# Swaps in a nanobody against a DUF6911 family protein

The target is a DUF6911 family protein from Burkholderiaceae, possibly a single domain of it.

Target sequence: MNMILGGYVLNAEASRTQLHPVVNPDELKLKEYVEIFSSAEGVLAMKVDPEPDFGCVNLTMYSESGCYLLMMSDVIEDGSTNVRTLVDKDKEGGFVTFFGEPFPRRATTTNLNLIFNVFNEFLRGGAVSIDVMP

Starting nanobody, numbered sequentially along the chain: QVQLVESGGGLVQAGGSLRLSCAASGSTYAFPLMGWYRQAPGKQREVVATSLYSGDAFYADSVKGRFTISRDNDKNTVDLQMNNLKPEDTADYYCRAMLVDDDGDRLGYWGQGTQVTVSS

Backbone model:
């Protein structure tokens, strides 16, 4: 089982610059890739390879203007797909604009250390706590 | 091809209730977000409520405490229970759903809308 770290950075014309894929990154490489999005917009993703028959298959972060959205896809035993997102119930309510449309503020974060911690948990165990991503 | 079909709109007296329903079809992907938007005459479309796949719900301040969003992931439906309706709730109401494809791209879809009129 390999963990593939990749994604892309958006330029001002919304074209994509692909990140070089990294197989089984160490923590230093993961931190390097996460830090790209301290100032860049785009996507950071980690995928399980080969794709498992059941369980978590990928973790994806979307970045715009210092705001981050996390999504994780799971395949459950009946073959259907769940999608979990970050939820921070202690955060201010309401909506933020994200890629031109309103998203629940509590489903986003500005905390890049949280992003790193979630990706590192996924990297180490292939899953993320339901308390962070219900 | 994803299709969203709304129902439940109509005319109601102030203080009354309506329930809107939206059924999504044509997707093999789960919908991380489903929600309701509205557009009053002469105004811009605004978010009313959003429901995450988990069932967590989020509301615009103007409807909080009066409206309740719920979804059924097995049927790919999202409903909006609207209580204590006010004339300012008069608008076209639109269902929106977002999915994520195999490439990680977010794709958003709109229903055709259902009219809600609240008379005083």
């Amino acid at each position: 089982m390999n963990m593939i770290l990749g994604g892309y950075v958006l330029n001002a014309e919304a074209s994509r610059t692909q990140l070089h894929p990294v197989v089984n990154p160490d923590e230093l490489k993961l931190k390097e890739y996460v830090e790209i999005f301290s100032s860049a917009e785009g996507v950071l993703a980690m995928k399980v390879d080969p794709e498992p028959d059941f369980g978590c298959v990928n973790l994806t972060m979307y970045s715009e203007s210092g705001c981050y959205l996390l999504m994780m896809s799971d395949v459950i035993e009946d073959g259907s797909t769940n999608v979990r997102t970050l939820v921070d119930k202690d955060k201010e309510g309401g909506f933020v604009t994200f890629f031109g449309e309103p998203f629940p503020r509590r489903a986003t974060t500005t905390n890049l250390n949280l992003i790193f911690n979630v990706f590192n948990e996924f990297l180490r165990g292939g899953a993320v706590s339901i308390d962070v991503m219900p | 091809q994803v299709q969203l079909v709304e129902s439940g709109g109509g005319l109601v007296q102030a203080g009354g209730s309506l329930r809107l329903s939206c059924a999504a079809s044509g997707s093999t992907y789960a919908f991380p977000l489903m929600g309701w938007y509205r557009q009053a005459p002469g105004k811009q479309r605004e978010v009313v409520a959003t429901s995450l796949y988990s069932g967590d719900a989020f509301y615009a301040d103007s409807v909080k405490g009066r409206f309740t969003i719920s979804r059924d992931n097995d049927k790919n439906t999202v409903d909006l229970q609207m209580n204590n309706l006010k004339p300012e709730d008069t608008a076209d109401y639109y269902c929106r759903a977002m999915l994520v494809d195999d490439d990680g791209d977010r794709l958003g879809y709109w229903g055709q809308g259902t009219q809600v009129t609240v008379s005083s």

Every structure and every effect on binding here is a computer prediction, not a measurement.

## L33I, Y59F and D105E

Q: Do L33I, Y59F and D105E make the starting binder stickier to the target?

A: No, it is predicted to be about equally sticky. I33 in CDR1 still rests against target F103, F59 in CDR2 still only grazes target F95, and E105 in CDR3 keeps the salt bridge to target R16. These conservative swaps preserve the contacts, and the starting design remains the running best.

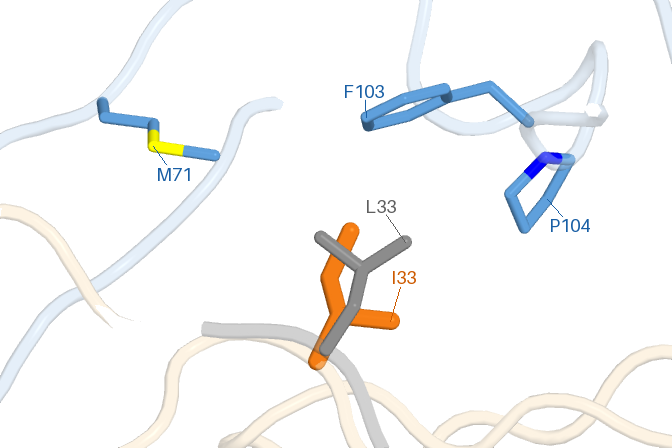
L33I near target M71, F103 and P104, with the old side chain gray, the new one orange and target residues blue. In every panel, a dashed line is a polar contact in that particular model; a bond that most other predictions lack is treated as absent in the text.

## D56E, G104W and R106I

Q: In the model, do D56E, G104W and R106I tighten or loosen the complex?

A: They loosen the modelled complex greatly. W104 keeps glycine's backbone hydrogen bond to target Y62 and spreads its rings over target Y8, V43, A45 and T60. I106 meets target Y62 and F99 as the arginine did, and E56 in CDR2 settles against target V87. Although binder T50 loses target P104, the contacts do not explain so large a drop.

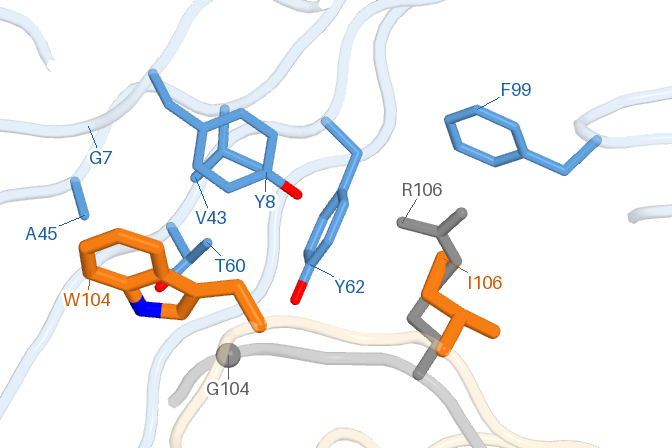
G104W and R106I with target Y8, V43, A45, T60, Y62 and F99.

## P32F, D56E and R106M

Q: Could you tell me whether P32F, D56E and R106M tend to improve or spoil binding?

A: They are predicted to spoil it badly. F32 in CDR1 adds target F103 to proline's contacts with M71 and V83, and M106 adds target M71. In CDR2, however, E56 makes only glancing contact, T50 loses target P104 and L52 loses target A107. Gains in two loops may come at the expense of the third.

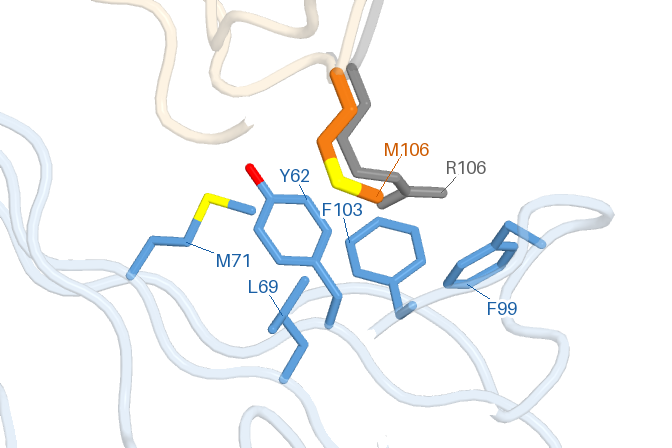
R106M with target Y62, L69, M71, F99 and F103.

## P32F and R106I

Q: Would the P32F, R106I variant outcompete the running best for the target?

A: No, it is expected to lose by a wide margin. F32 again reaches target F103, while I106 keeps target Y62 and trades F99 for M71. Binder M98 gains target E101, but L33 loses target F103 and T50 loses target P104. The new hydrophobic contacts seem partly to displace existing ones.

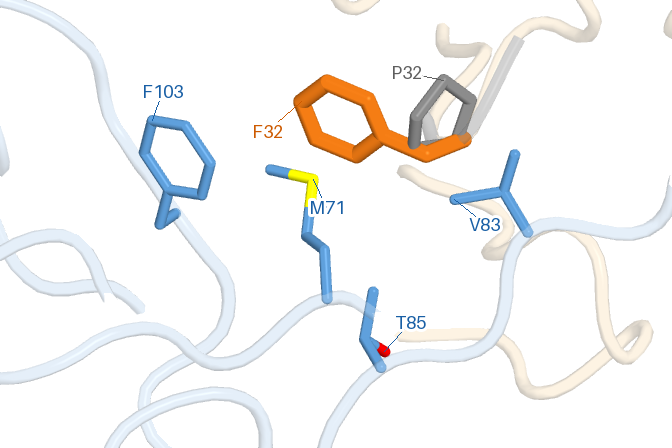
P32F with target M71, V83, T85 and F103.

## P32I, G104E and R106M

Q: Do P32I, G104E and R106M make this binder stickier?

A: No, the prediction is less sticky. I32 extends to target F103, E104 forms a salt bridge with target K47, and M106 leaves target F99 for F98 and F103 while keeping Y62. These pairings look chemically reasonable, so the contacts offer no clear cause.

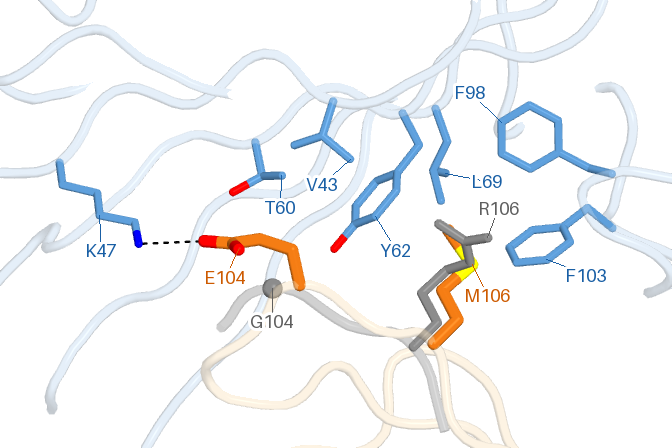
R106M and G104E with target V43, K47, Y62, F98 and F103.

## L33I and G104A

Q: Do L33I and G104A tighten or loosen the computed complex?

A: They loosen it greatly, and the modelled binder shifts position. I33 still touches target F103, but A104 loses the backbone hydrogen bond to target Y62, and binder R106 lets go of target Y62 and F99. New contacts, including a backbone bond between binder T28 and target T81, apparently cannot compensate. Larger residues at 104 keep the Y62 bond, so bulk alone is an unlikely cause.

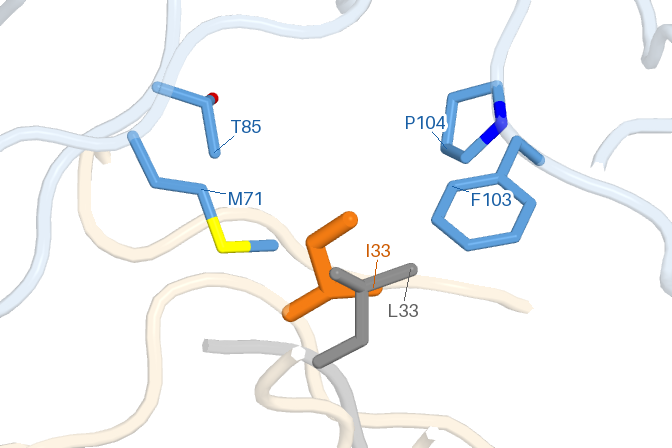
L33I with target M71, T85, F103 and P104.

## P32F, F58E and R106I

Q: Do P32F, F58E and R106I tend to improve or spoil binding?

A: They improve predicted binding, and all three carry forward in a new running best. In CDR2, F58 lay against target F95, P104 and R106. E58 keeps F95, reaches target G93 and G94, hydrogen-bonds to the G94 backbone and forms a salt bridge with target R106. F32 and I106 make the same contacts as in the design with only those two swaps, which fared far worse. That comparison isolates F58E as the decisive swap here, probably because a carboxylate suits an exposed backbone beside a positive charge.

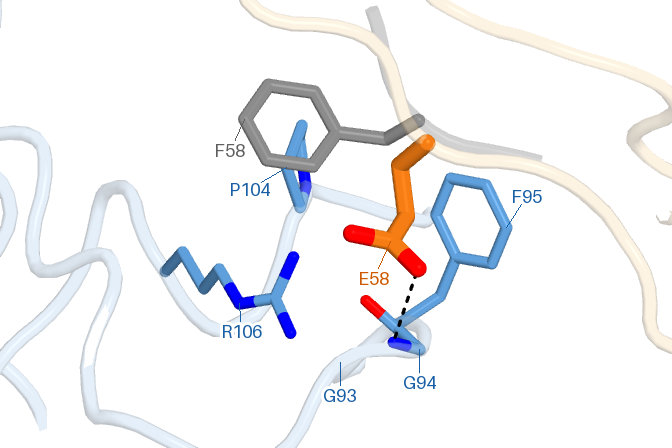
F58E with target G93, G94, F95, P104 and R106.

## T50I, E58L and G104L

Q: Would a design with T50I, E58L and G104L outcompete the running best?

A: No, it is predicted to lose heavily. The model cannot place this binder reliably, so its contacts are unknown. Leucine cannot reproduce E58's hydrogen bond or salt bridge, and isoleucine adds bulk where T50 met target F95, but no single swap can be blamed.

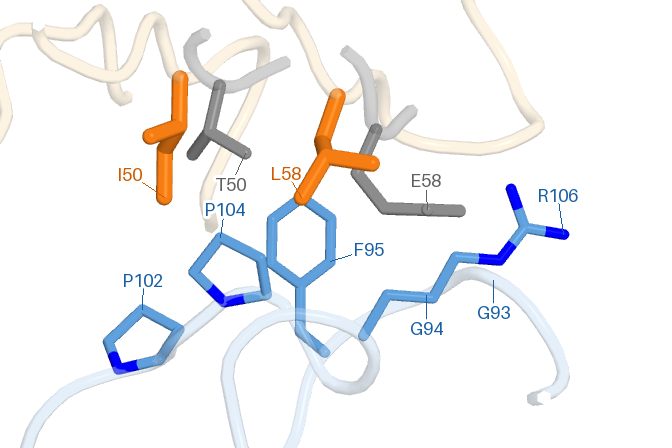
E58L and T50I with target G93, G94, F95, P102, P104 and R106.

## E58Q, V100D and G104L

Q: Do E58Q, V100D and G104L make the binder stickier?

A: No, it is computed to be much less sticky. Q58 keeps the hydrogen bond to target G94 but loses the salt bridge. D100 in CDR3 puts a charge against hydrophobic target M71, where valine sat, and binder I106 loses M71. Either change could outweigh L104's new contacts around target Y8, L10 and V43.

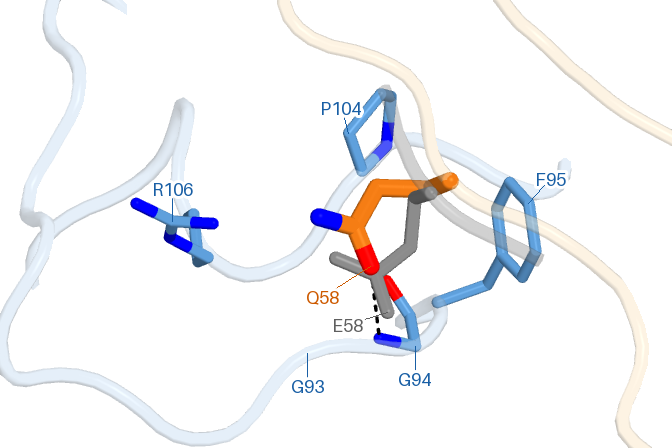
E58Q with target G93, G94, F95, P104 and R106.

## S54G, D56K and Y59F

Q: In the model, do S54G, D56K and Y59F tighten or loosen the complex?

A: They loosen the modelled complex greatly. With no side chain, G54 nearly loses the contact serine had with target P134. K56 still touches target V87 but brings a positive charge close to target R106, which probably repels it. F59 stays at the fringe of target F95.

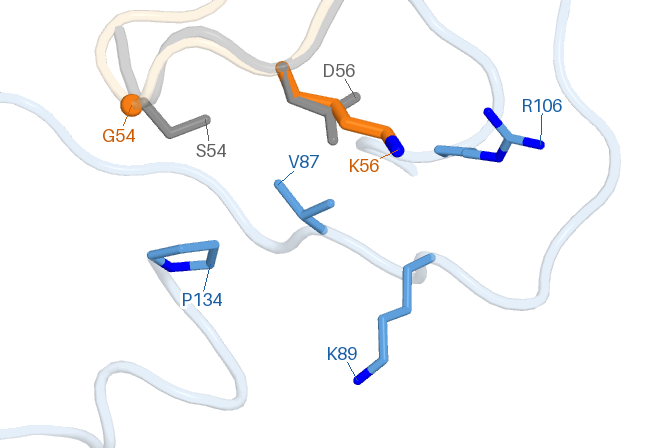
D56K and S54G with target V87, K89, R106 and P134.

## Y29F, F32Y and L52Q

Q: Could you say whether Y29F, F32Y and L52Q tend to improve or spoil binding?

A: They are predicted to spoil it badly. F29 only brushes target T81, as tyrosine did, and Y32 keeps phenylalanine's contacts while adding target T85. Q52 exchanges leucine's hydrophobic contacts with target P104 and A107 for a hydrogen bond to target T85. That may be a poor trade, though it is not tested alone.

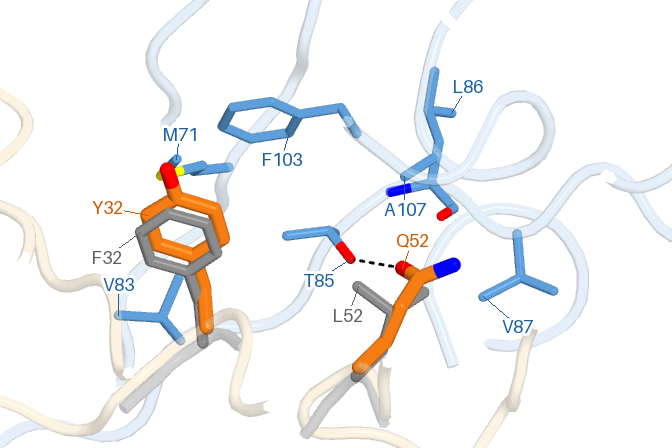
F32Y and L52Q with target M71, V83, T85, F103 and A107.

## A30P and G104L

Q: Would the A30P, G104L variant outcompete the running best?

A: Yes, it is predicted to, and both swaps carry forward in a new running best. In CDR1, A30 touched target N82, whereas P30 lies against target T81 and V83 and may stiffen the loop. L104 keeps the backbone bond to target Y62 without adding steady side-chain contacts, and binder V100 gains Y62. The credit cannot be divided between the swaps. In this model F32 also touches target T85, and E58 keeps its bond to target G94 but no longer shows the salt bridge.

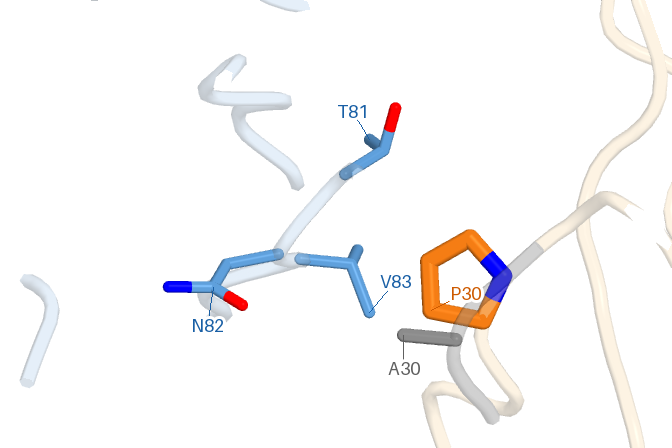
A30P with target T81, N82 and V83.

## F32I, E58F and L104E

Q: Do F32I, E58F and L104E make the binder stickier?

A: No, the prediction is far less sticky. I32 loses target T85 and F103. F58 returns to target F95, P104 and R106, giving up the hydrogen bond to G94, and binder D56 loses target V87. E104's salt bridge with target K47 apparently cannot make up for these losses.

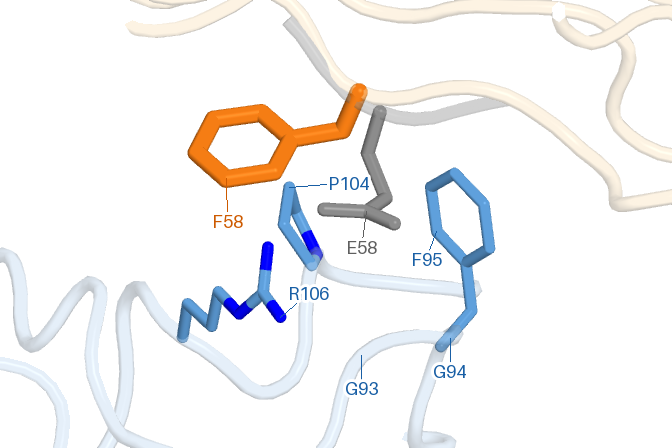
E58F with target G93, G94, F95, P104 and R106.

## F32M, E58M and R96K

Q: Do F32M, E58M and R96K tighten or loosen the computed complex?

A: They loosen it greatly in the model. M32 keeps target M71, V83 and F103 but loses T85, and K96 preserves the salt bridge to target E101. M58 covers target G93, F95, P104 and R106 without bonding to G94. Losing that polar contact is a plausible cause, though the other swaps may contribute.

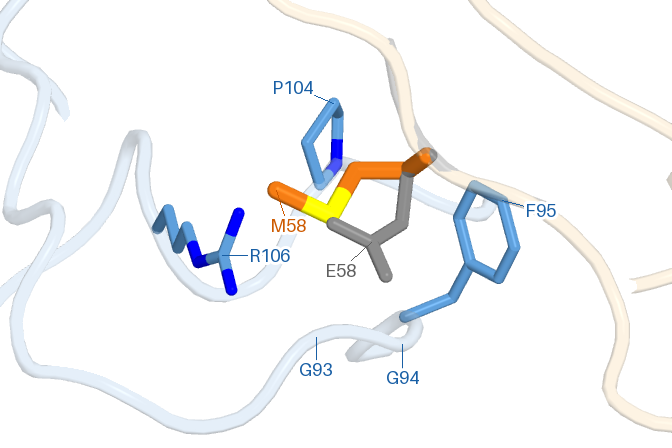
E58M with target G93, G94, F95, P104 and R106.

## P30A, F32P and L104G

Q: Do P30A, F32P and L104G tend to improve or spoil binding?

A: They spoil predicted binding. All three restore starting residues: A30 trades target T81 for N82, P32 falls short of target T85 and F103, and G104 keeps its backbone bond while binder V100 loses target Y62. With E58 and I106 still present, this suggests that the three replaced residues help as a group.

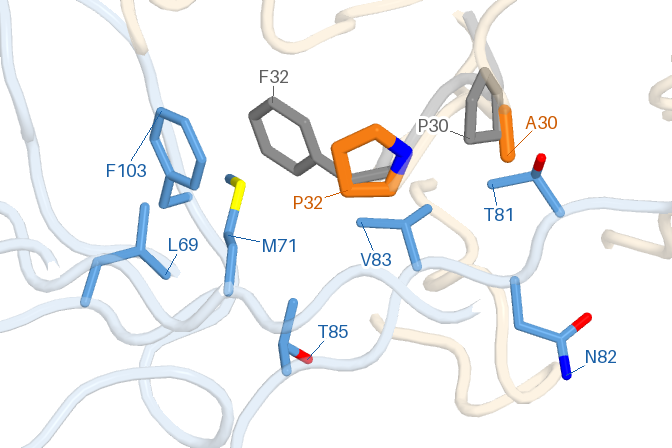
F32P and P30A with target M71, T81, N82, V83, T85 and F103.

## D56K and L104R

Q: Would the D56K, L104R variant outcompete the running best?

A: No, it is expected to lose. K56 keeps aspartate's contact with target V87. R104 retains the backbone bond to target Y62, touches target A45 and hydrogen-bonds to target T60. The contacts show no loss, but added positive charge may be unwelcome on a surface carrying target K47, K89 and R106.

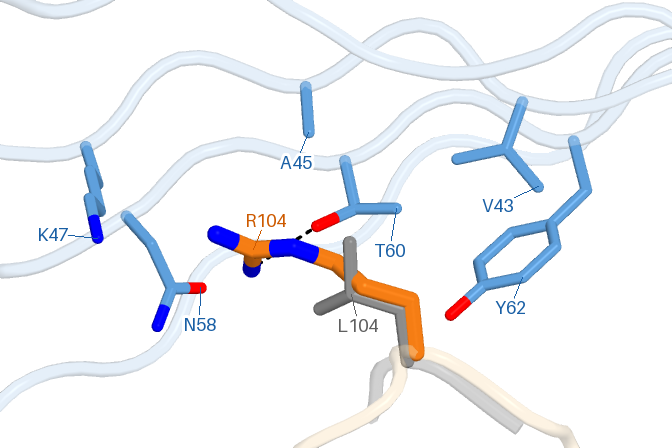
L104R with target V43, A45, K47, T60 and Y62.

## F32H, Y59F and L104F

Q: Do F32H, Y59F and L104F make the binder stickier?

A: No, it is predicted to be less sticky. The smaller, more polar H32 loses target T85 and F103, which may explain the decline, while F59 remains marginal. F104 keeps the backbone bond and spreads across target Y8, V43, A45 and T60. As with tryptophan, covering that patch comes with no overall gain.

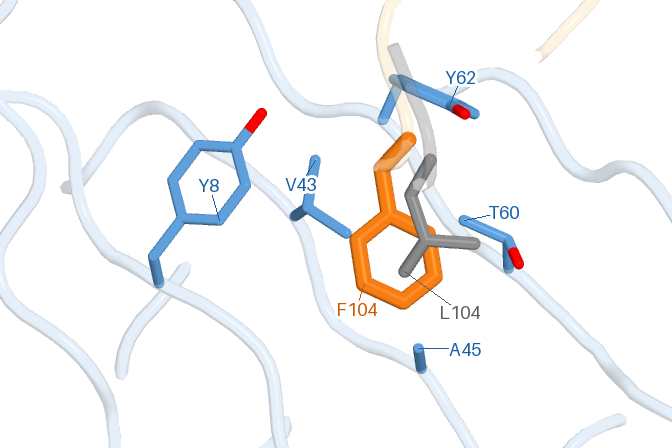
L104F with target Y8, V43, A45, T60 and Y62.

## S54N and D56H

Q: In the model, do S54N and D56H tighten or loosen the complex?

A: Neither; the modelled complex is about as tight as before. N54 still touches target P134 and H56 still touches target V87, although binder F32 slips off target T85. These CDR2 positions seem to tolerate some polar alternatives, and the running best stays as it is.

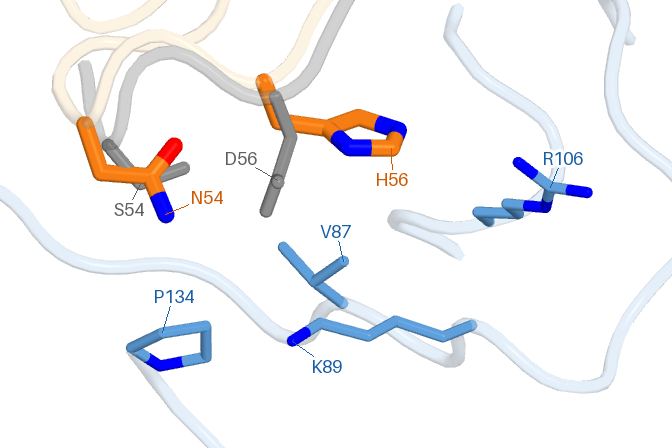
D56H and S54N with target V87, K89, R106 and P134.

## What this target wants from a binder

The best design overall carries A30P, P32F, F58E, G104L and R106I. It is predicted to bind far better than the starting nanobody, with a confidently modelled interface.

Final sequence: QVQLVESGGGLVQAGGSLRLSCAASGSTYPFFLMGWYRQAPGKQREVVATSLYSGDAEYADSVKGRFTISRDNDKNTVDLQMNNLKPEDTADYYCRAMLVDDDLDILGYWGQGTQVTVSS

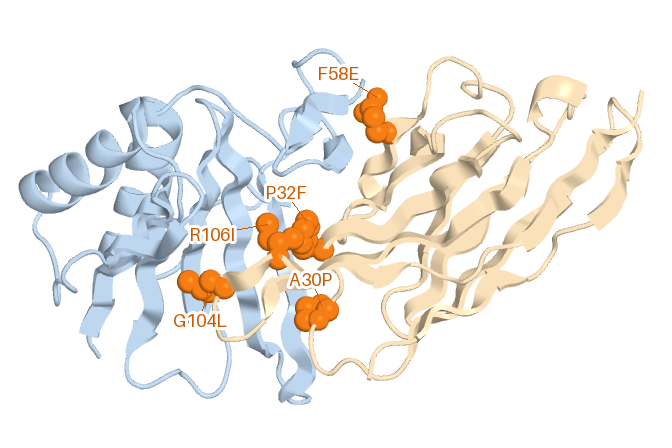
The whole final complex, with the target pale blue, the binder pale orange and side chains that differ from the start as orange spheres.

The predictions most clearly favor glutamate at binder position 58, beside the target's G93–F95 stretch and bonded to the G94 backbone. Every design that replaces it fares far worse, though always with other swaps present.

They also favor a hydrophobic core. Binder P30 and F32 cover target T81, V83, M71, T85 and F103, while V100 and I106 meet target Y62 and M71. L52 lies against target A107, and framework Y37 and V47 against target P102. F32 and I106 belong to a package, since together they fare poorly without E58. Around this core, the favored design keeps binder R96 paired with target E101, D105 with target R16, Y53 bonded to target N82, and the backbone of L104 bonded to target Y62.

On the evidence of combined swaps, the predictions argue against lysine at binder position 56, glycine at 54, glutamine at 52, aspartate at 100, and aromatic or charged residues at 104. Extra contacts alone are a poor guide, because several designs gain them and still lose predicted binding strength.